A nanobody against a bacterial DUF1993 protein

The surface that this nanobody covered on its target, a bacterial DUF1993 domain-containing protein, was made of short stretches of helix and the loops beside them. It offered an acidic side chain, polar amides, exposed backbone and a few hydrophobic spots. All structures and binding effects described here were computed, and none was measured.

The target sequence was: MKLSYFELTVPVVTKNLTNLKVIFLKGWDAAQAEGMSETVFLGQRLTEDMFSLSKQIQIATDIAKASPARLCGTDMITLEDNETTVAELVARIDKVIDHLTQYTPEQFEGAAERKIELSYMPGKFQFGKDFLPDFVLPNFFFHCTMAYALIRAQGVEIGKKDFVGSLKLHDKA

The starting nanobody was: QVQLVESGGALVQPGGSLRLSCAASGFTISSKAVRWYRQAPGKEREWVAGMNMGGLYASYEDSVKGRFTISRDDARNTVYLQMNSLKPEDTAVYYCNVKLRESYWGQGTQVTVSS

Modelled complex:
């Protein structure tokens, strides 16, 4: 068995968004216990010139929704970047995860050769075989890691185990 | 035995300034998130200012932004709150908090802003 474009996209971003939701809610529980306002919690940054926690989640979910659609050549759901509450951001994550359940491995046939135009580089495109490893995976994990780091930096009791989550393990003997 | 001791609270006129200090003992504050809270009579404790574990980002509640500055001196194991342009609504007991696995709190220092 070899890994397909489906297997490297949909279950990967779905699992990592699920883990990120748990981390995000742990962060919010801790912030509430301390009396931190929702606005201050969502507005946390690593430094002044980096995106806020809310923006990191918005970008991670945008990448997760757009990447299968672009590899498959299908329509994607519309997400407005207007969330101002934890509940709205959780709903955003859930909406993307739910949308992702509709993809099948067969829809990714031809993904390797699909020409994917890049809005940030007008007149240029990537083939799907380059788009996935060059742009999708690094970008998605960057924003997921940033969201994790912002919550950890507040002193919340989370670690790499929370980020990676469960593993498929088999007994050696 | 973890201890946080706030100092510097005083009676001050509107428009005045104060600098609060919070000395930690029994642990080091380096690589930990630090915060200031306040509690006015009959009100819930509210978050005022915080600095993340890396010390690279400070955040403030809207009502104090631009007037208050949180800082830390890890070598002296001390957290500070510089309070400028003080208003009567800033009157409260101010508490220091350092977040590790658990939150540690000081006893508080009284700030009174009155003419």
């Amino acid at each position: 068995m070899k890994l397909s474009y489906f297997e490297l996209t949909v279950p990967v971003v779905t699992k990592n968004l699920t883990n990120l939701k748990v981390i995000f809610l742990k962060g919010w529980d801790a912030a509430q216990a301390e009396g931190m306002s929702e606005t201050v919690f969502l507005g946390q940054r690593l430094t002044e010139d980096m995106f806020s926690l809310s923006k990191q989640i918005q970008i991670a979910t945008d990448i997760a929704k757009a990447s299968p659609a672009r590899l498959c050549g299908t329509d994607m759901i519309t997400l407005e970047d207007n969330e101002t509450t934890v509940a709205e951001l959780v709903a955003r994550i859930d909406k993307v995860i739910d949308h992702l359940t509709q993809y099948t491995p067969e829809q990714f046939e031809g993904a390797a050769e699909r020409k994917i135009e890049l809005s940030y580089m007008p007149g240029k495109f990537q083939f799907g075989k380059d788009f996935l490893p060059d742009f999708v995976l690094p970008n998605f994990f960057f924003h997921c890691t940033m969201a994790y780091a912002l919550i950890r930096a507040q002193g919340v009791e989370i670690g790499k185990k929370d980020f990676v989550g469960s593993l498929k393990l088999h007994d050696k003997a | 035995q973890v201890q946080l001791v706030e100092s510097g609270g005083a009676l001050v006129q509107p428009g005045g300034s104060l600098r609060l200090s919070c000395a930690a003992s029994g642990f080091t504050i380096s690589s930990k998130a630090v915060r200031w809270y306040r509690q006015a009579p009959g009100k819930e404790r509210e978050w005022v200012a915080g600095m993340n574990m890396g010390g690279l980002y400070a955040s403030y509640e809207d009502s104090v932004k631009g007037r208050f500055t949180i800082s830390r001196d890890d070598a002296r194991n001390t957290v500070y709150l510089q309070m400028n342009s003080l208003k009567p609504e800033d009157t409260a007991v101010y508490y220091c908090n350092v977040k590790l696995r658990e939150s540690y709190w000081g006893q508080g220092t009284q700030v009174t802003v009155s003419s």

Numbering runs sequentially along each chain, without an antibody scheme. At the start, binder residues R35, Y37 and K99 surrounded target E34, while binder A33 and R35 met target Q154. In CDR2, M53 made a backbone hydrogen bond to target A153, and Y57 lay along the target loop from Q44 to E48. Each mutant was made from the best design so far and compared with it.

The first mutant changed N to V at position 52, in CDR2, and was predicted to be strongly deleterious. The asparagine had only grazed target R45, L46, A153 and Q154, yet with valine no reliable binding pose emerged. Such light contacts explained little, though a branched side chain with no hydrogen-bonding group may have suited the spot poorly.

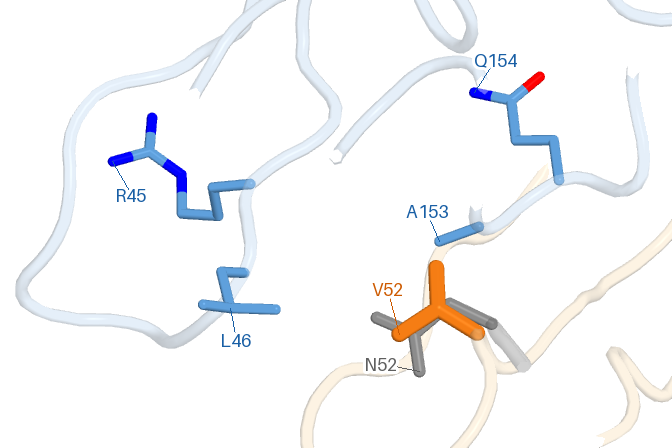
N to V at binder position 52 beside target R45, L46, A153 and Q154, with the old side chain gray, the new one orange and target residues blue. The close-ups each come from a single predicted structure, whose polar contacts are dashed; only those that persist from model to model count as bonds in the text.

Changing G to F at position 54 in CDR2 and R to F at position 101 in CDR3 was predicted to be highly beneficial. Where glycine had made no lasting contact, F54 rested against target L46 and A153, natural partners for a hydrophobic ring. R101 had leaned on target E157, and F101 kept that contact, added R152 and V156, and formed a backbone hydrogen bond with G155. Binder Y37 lost its bond to the target E34 side chain. Both substitutions were carried forward.

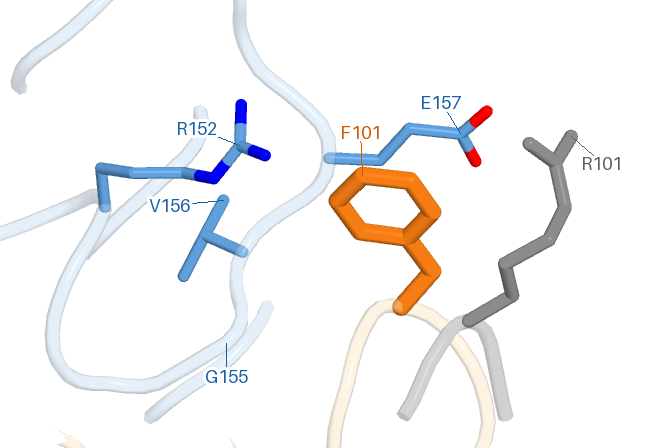
R to F at binder position 101, with target R152, G155, V156 and E157.

Next came F to M at position 54, K to E at 99 and S to P at 103, with a strongly deleterious predicted effect. No dependable pose remained. Binder K99 had formed a salt bridge with target E34, so glutamate there plausibly replaced attraction with repulsion. However, the ring against target L46 and A153 had also gone, as had a serine that skimmed E34.

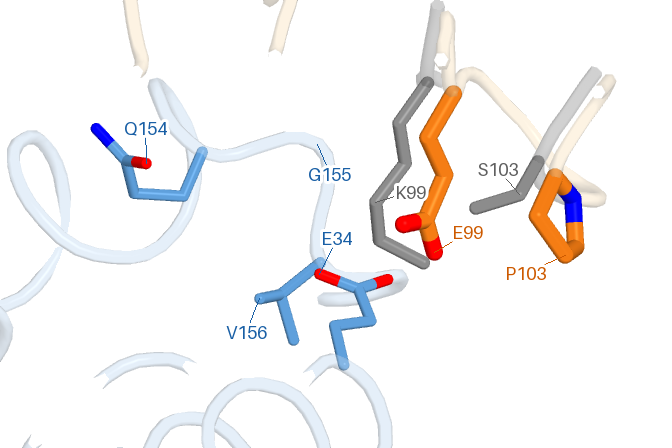
K to E at 99 and S to P at 103, overlaid on the earlier pose, with target E34, Q154, G155 and V156.

A mutant with R to S at position 35, Y to R at 57 and F to P at 101 was predicted to be severely deleterious. The complex could not be modelled with confidence. Serine could not replace the arginine's salt bridge to target E34, and proline lacked the backbone NH available for hydrogen bonding near G155. The tyrosine, which had hydrogen-bonded to the target G43 backbone, gave way to a positive charge near R45. Any of these could have mattered.

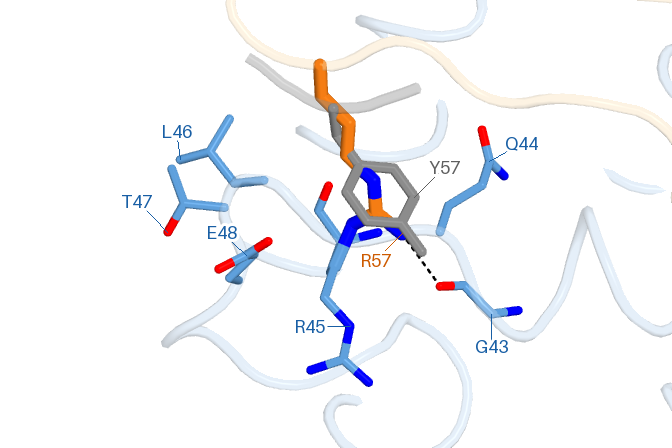
Y to R at binder position 57, with the target loop from G43 to E48.

For N to A at position 52, L to V at 100 and F to Y at 101, the prediction was deleterious. Alanine still touched target A153 but could not make the asparagine's hydrogen bond to the R45 backbone. Neither V100 nor Y101 held a steady contact. Binder W47 and Y57 found new contacts, while F54 left target L46 and A153, suggesting a shifted interface that no single substitution could be blamed for.

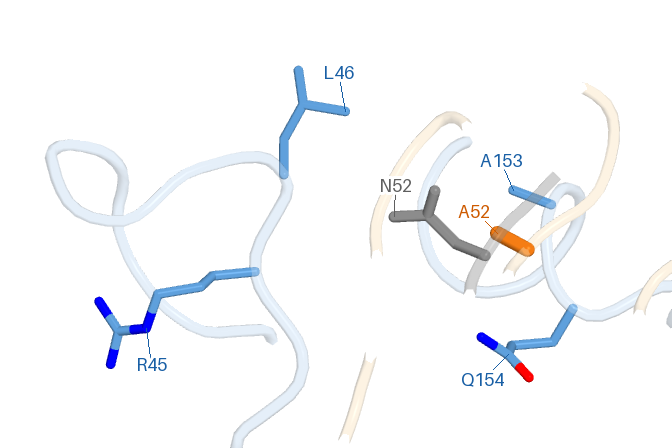
N to A at binder position 52, with target R45, L46, A153 and Q154.

The combination of A to H at position 33, L to F at 56 and F to K at 101 was predicted to be highly deleterious. It yielded no trustworthy pose. Rings replaced smaller side chains that had sat against target Q154 and T47, which may have caused crowding, and lysine took the place of the ring beside target R152 and V156.

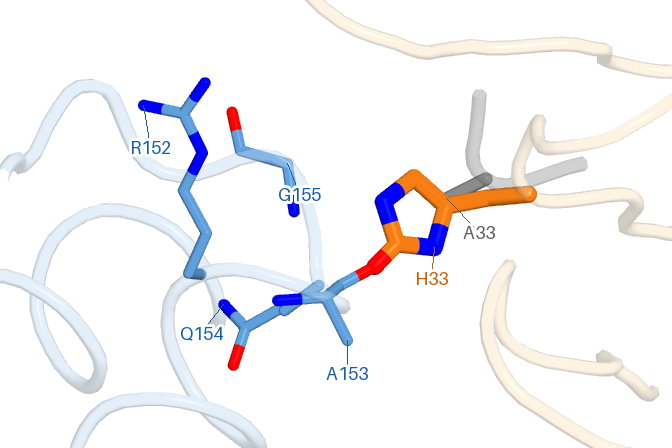
A to H at binder position 33, with target R152, A153, Q154 and G155.

Reverting F to G at position 54, alone, was predicted to be deleterious. The contacts with target L46 and A153 disappeared, and glycine offered nothing in their place. This isolated a contribution from F54, most likely through covering that hydrophobic patch.

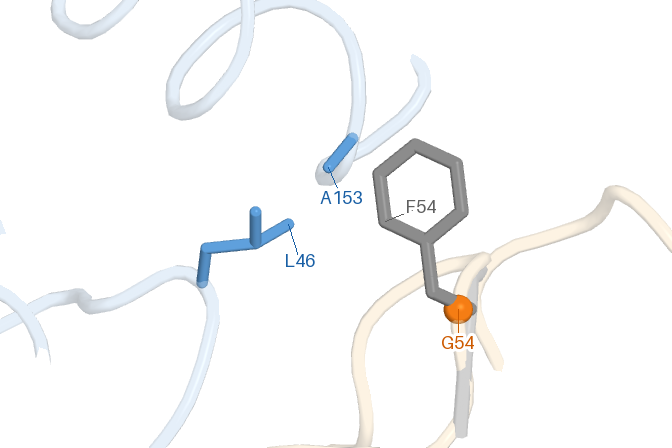
F to G at binder position 54, with target L46 and A153.

Substituting Y to D at position 57 and F to V at 101 had a large deleterious effect in the prediction. No convincing pose was found. Both aromatic rings had lain against the target, one along Q44 to E48 and the other by R152, V156 and E157. Aspartate near target E48 may have been repelled, but its effect could not be separated from the valine's.

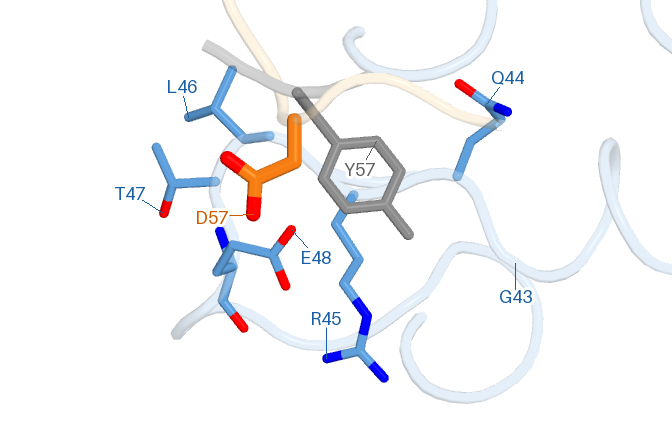
Y to D at binder position 57, overlaid on the earlier pose, with target G43 to E48.

The mutant carrying R to L at position 35, K to T at 99 and L to P at 100 was predicted to be strongly deleterious. It had no well-defined pose. Both salt bridges to target E34 had been removed, a likely cause, although replacing a leucine that merely brushed G155 with proline could also have distorted CDR3.

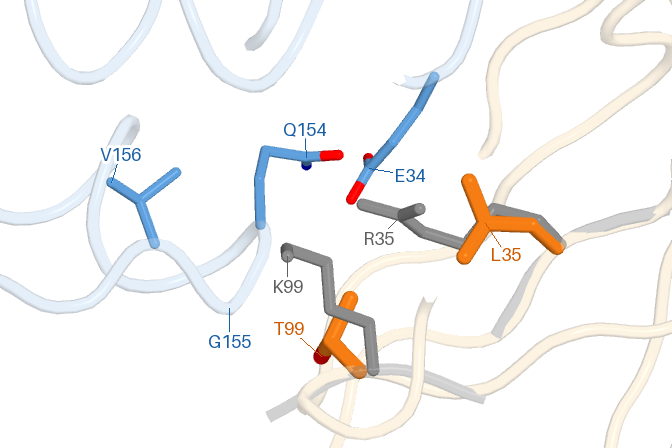
R to L at 35 and K to T at 99, overlaid on the earlier pose, with target E34, Q154, G155 and V156.

A single substitution in CDR1, A to P at position 33, was predicted to be beneficial. Proline sat against target Q154 just as alanine had, and the contact changes came elsewhere. Binder R35 gained a hydrogen bond to the Q154 side chain, and W47 bonded to target E34 and touched G35. Meanwhile K99 and F101 loosened from target G155, and F101 left R152. Proline may have stiffened the loop in a useful shape, and this became the best design so far.

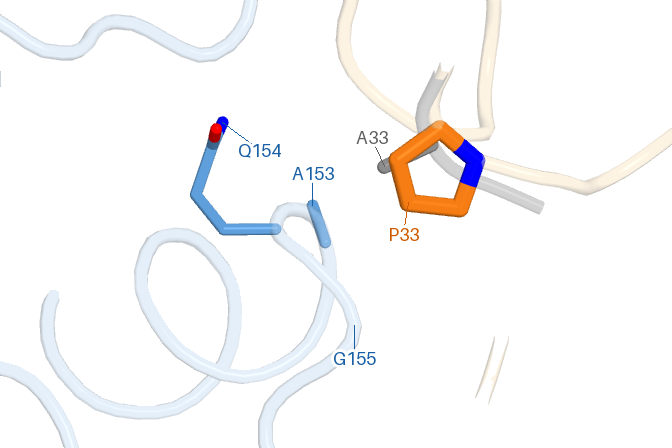
A to P at binder position 33, with target A153, Q154 and G155.

With T to S at position 28, P to A at 33 and F to R at 101, the predicted effect was strongly deleterious. Position 28 stayed clear of the target. Alanine still met target Q154, but the R35 and W47 contacts that had arrived with proline vanished. Arginine only skimmed target E157, where phenylalanine had rested, so opposite charges did not ensure a salt bridge.

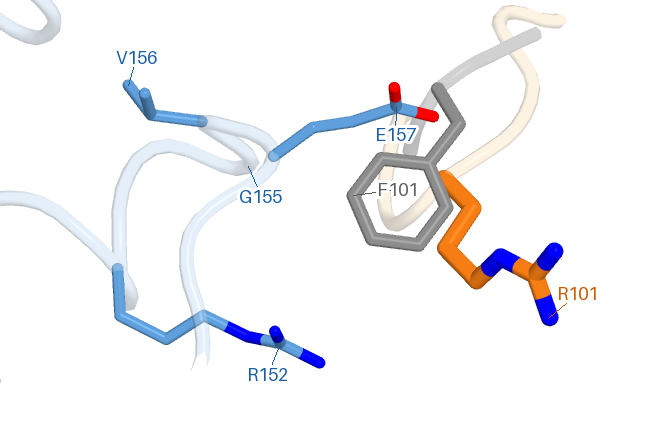
F to R at binder position 101, with target R152, G155, V156 and E157.

Changing L to N at position 100 was predicted to be neutral. Leucine had scarcely reached target G155, and asparagine made no stable contact, consistent with a side chain that did little at the interface. The substitution was not kept.

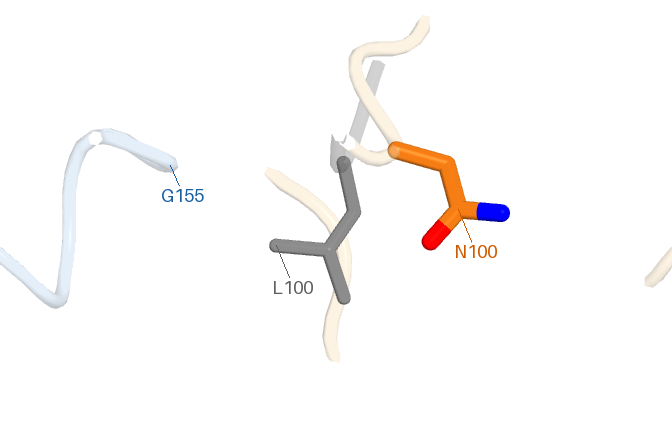
L to N at binder position 100, with target G155.

Together, F to G at position 54, K to R at 99 and F to K at 101 were predicted to be deleterious. R99 preserved the salt bridge with target E34, but glycine again abandoned L46 and A153, and K101 hardly reached E157. Binder N52 gained contacts while R35 and Y57 lost some. The missing ring at 54, already costly alone, probably contributed.

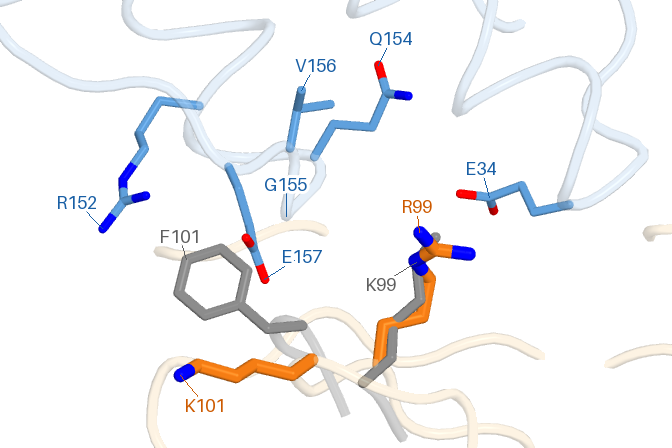
K to R at 99 and F to K at 101, with target E34, R152 and Q154 to E157.

On its own, P to D at position 33 was predicted to be severely deleterious. Proline had nestled against target Q154, whereas aspartate left no credible pose. Since alanine had been tolerated, lost rigidity seemed an incomplete explanation. More likely, a charged group was hard to accommodate in this close contact.

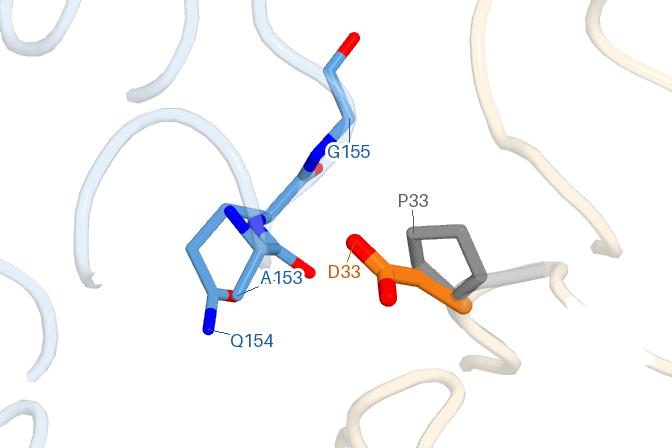
P to D at binder position 33, overlaid on the earlier pose, with target A153, Q154 and G155.

A mutant combining V to T at position 34, Y to G at 57 and L to N at 100 was predicted to be beneficial. Neither T34 nor N100 engaged the target. Glycine gave up the tyrosine's bond to target G43 and only brushed R45, L46 and T47, while binder L56, S59 and F101 also lost contacts. Binder N52, however, gained a hydrogen bond to the target L46 backbone. Removing the ring may have let CDR2 settle differently, but the contacts did not clearly explain the gain. All three substitutions were carried forward.

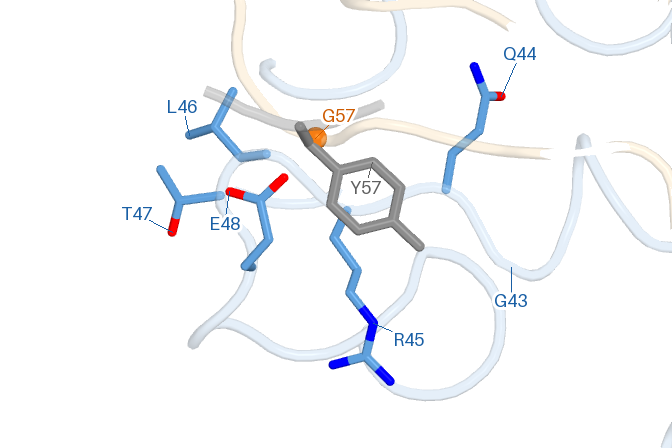
Y to G at binder position 57, with target G43 to E48.

Changing N to H at position 52 and G to A at 57 was predicted to be strongly deleterious. Histidine hydrogen-bonded to target Q44 instead of the L46 backbone, and alanine pressed against L46. Binder F54 lost both L46 and A153, and R35 switched from the target Q154 side chain to its backbone. The added bulk may have displaced CDR2 from a better fit.

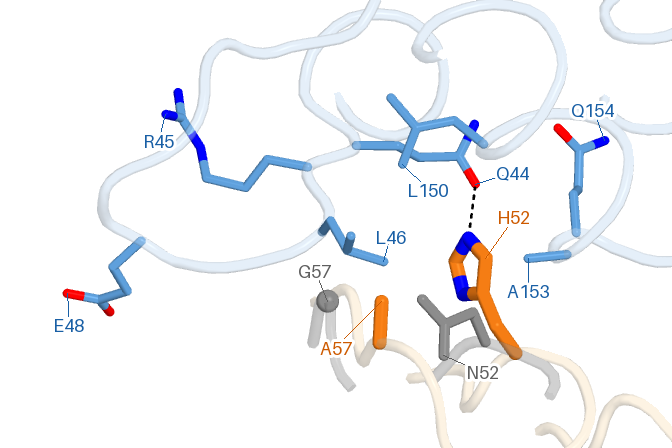
N to H at 52 and G to A at 57, with target Q44, R45, L46, E48, L150, A153 and Q154.

The best design overall therefore carried P33, T34, F54, G57, N100 and F101. Its interface was modelled with confidence, and it was predicted to bind far better than the start.

Its sequence was: QVQLVESGGALVQPGGSLRLSCAASGFTISSKPTRWYRQAPGKEREWVAGMNMFGLGASYEDSVKGRFTISRDDARNTVYLQMNSLKPEDTAVYYCNVKNFESYWGQGTQVTVSS

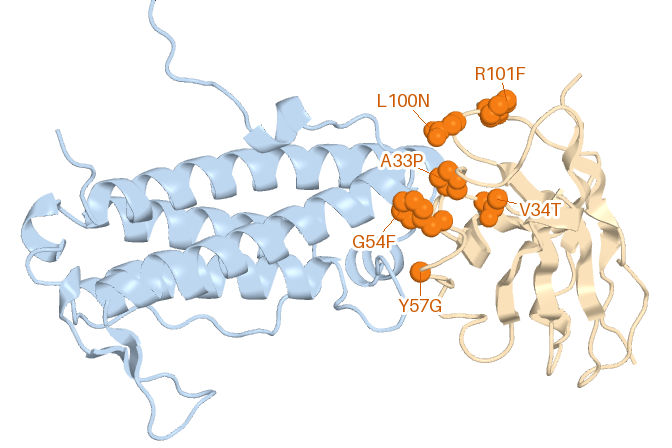
The final complex, with the target pale blue, the binder pale orange and side chains that differ from the start as orange spheres.

The predictions favored a binder that surrounded target E34 with positive charges at positions 35 and 99 and hydrogen-bonding aromatics at 37 and 47, the tryptophan also covering target M36 and V40. Beside target Q154 they favored a compact, uncharged residue at 33, preferably proline. Target L46 and A153 called for a hydrophobic ring at 54, supported by the backbone bond from M53 and by asparagine at 52, where every replacement appeared in a poorer mutant. Glycine at 57 and phenylalanine at 101 belonged to the best design, but neither was tested alone or held a firm contact there, and position 100 accepted leucine or asparagine.

The clearest things to avoid were aspartate at 33, valine at 52 and glycine at 54. Removing the positive charges around target E34, or placing a charge at 57, also went with poor predictions, though only in combination with other substitutions.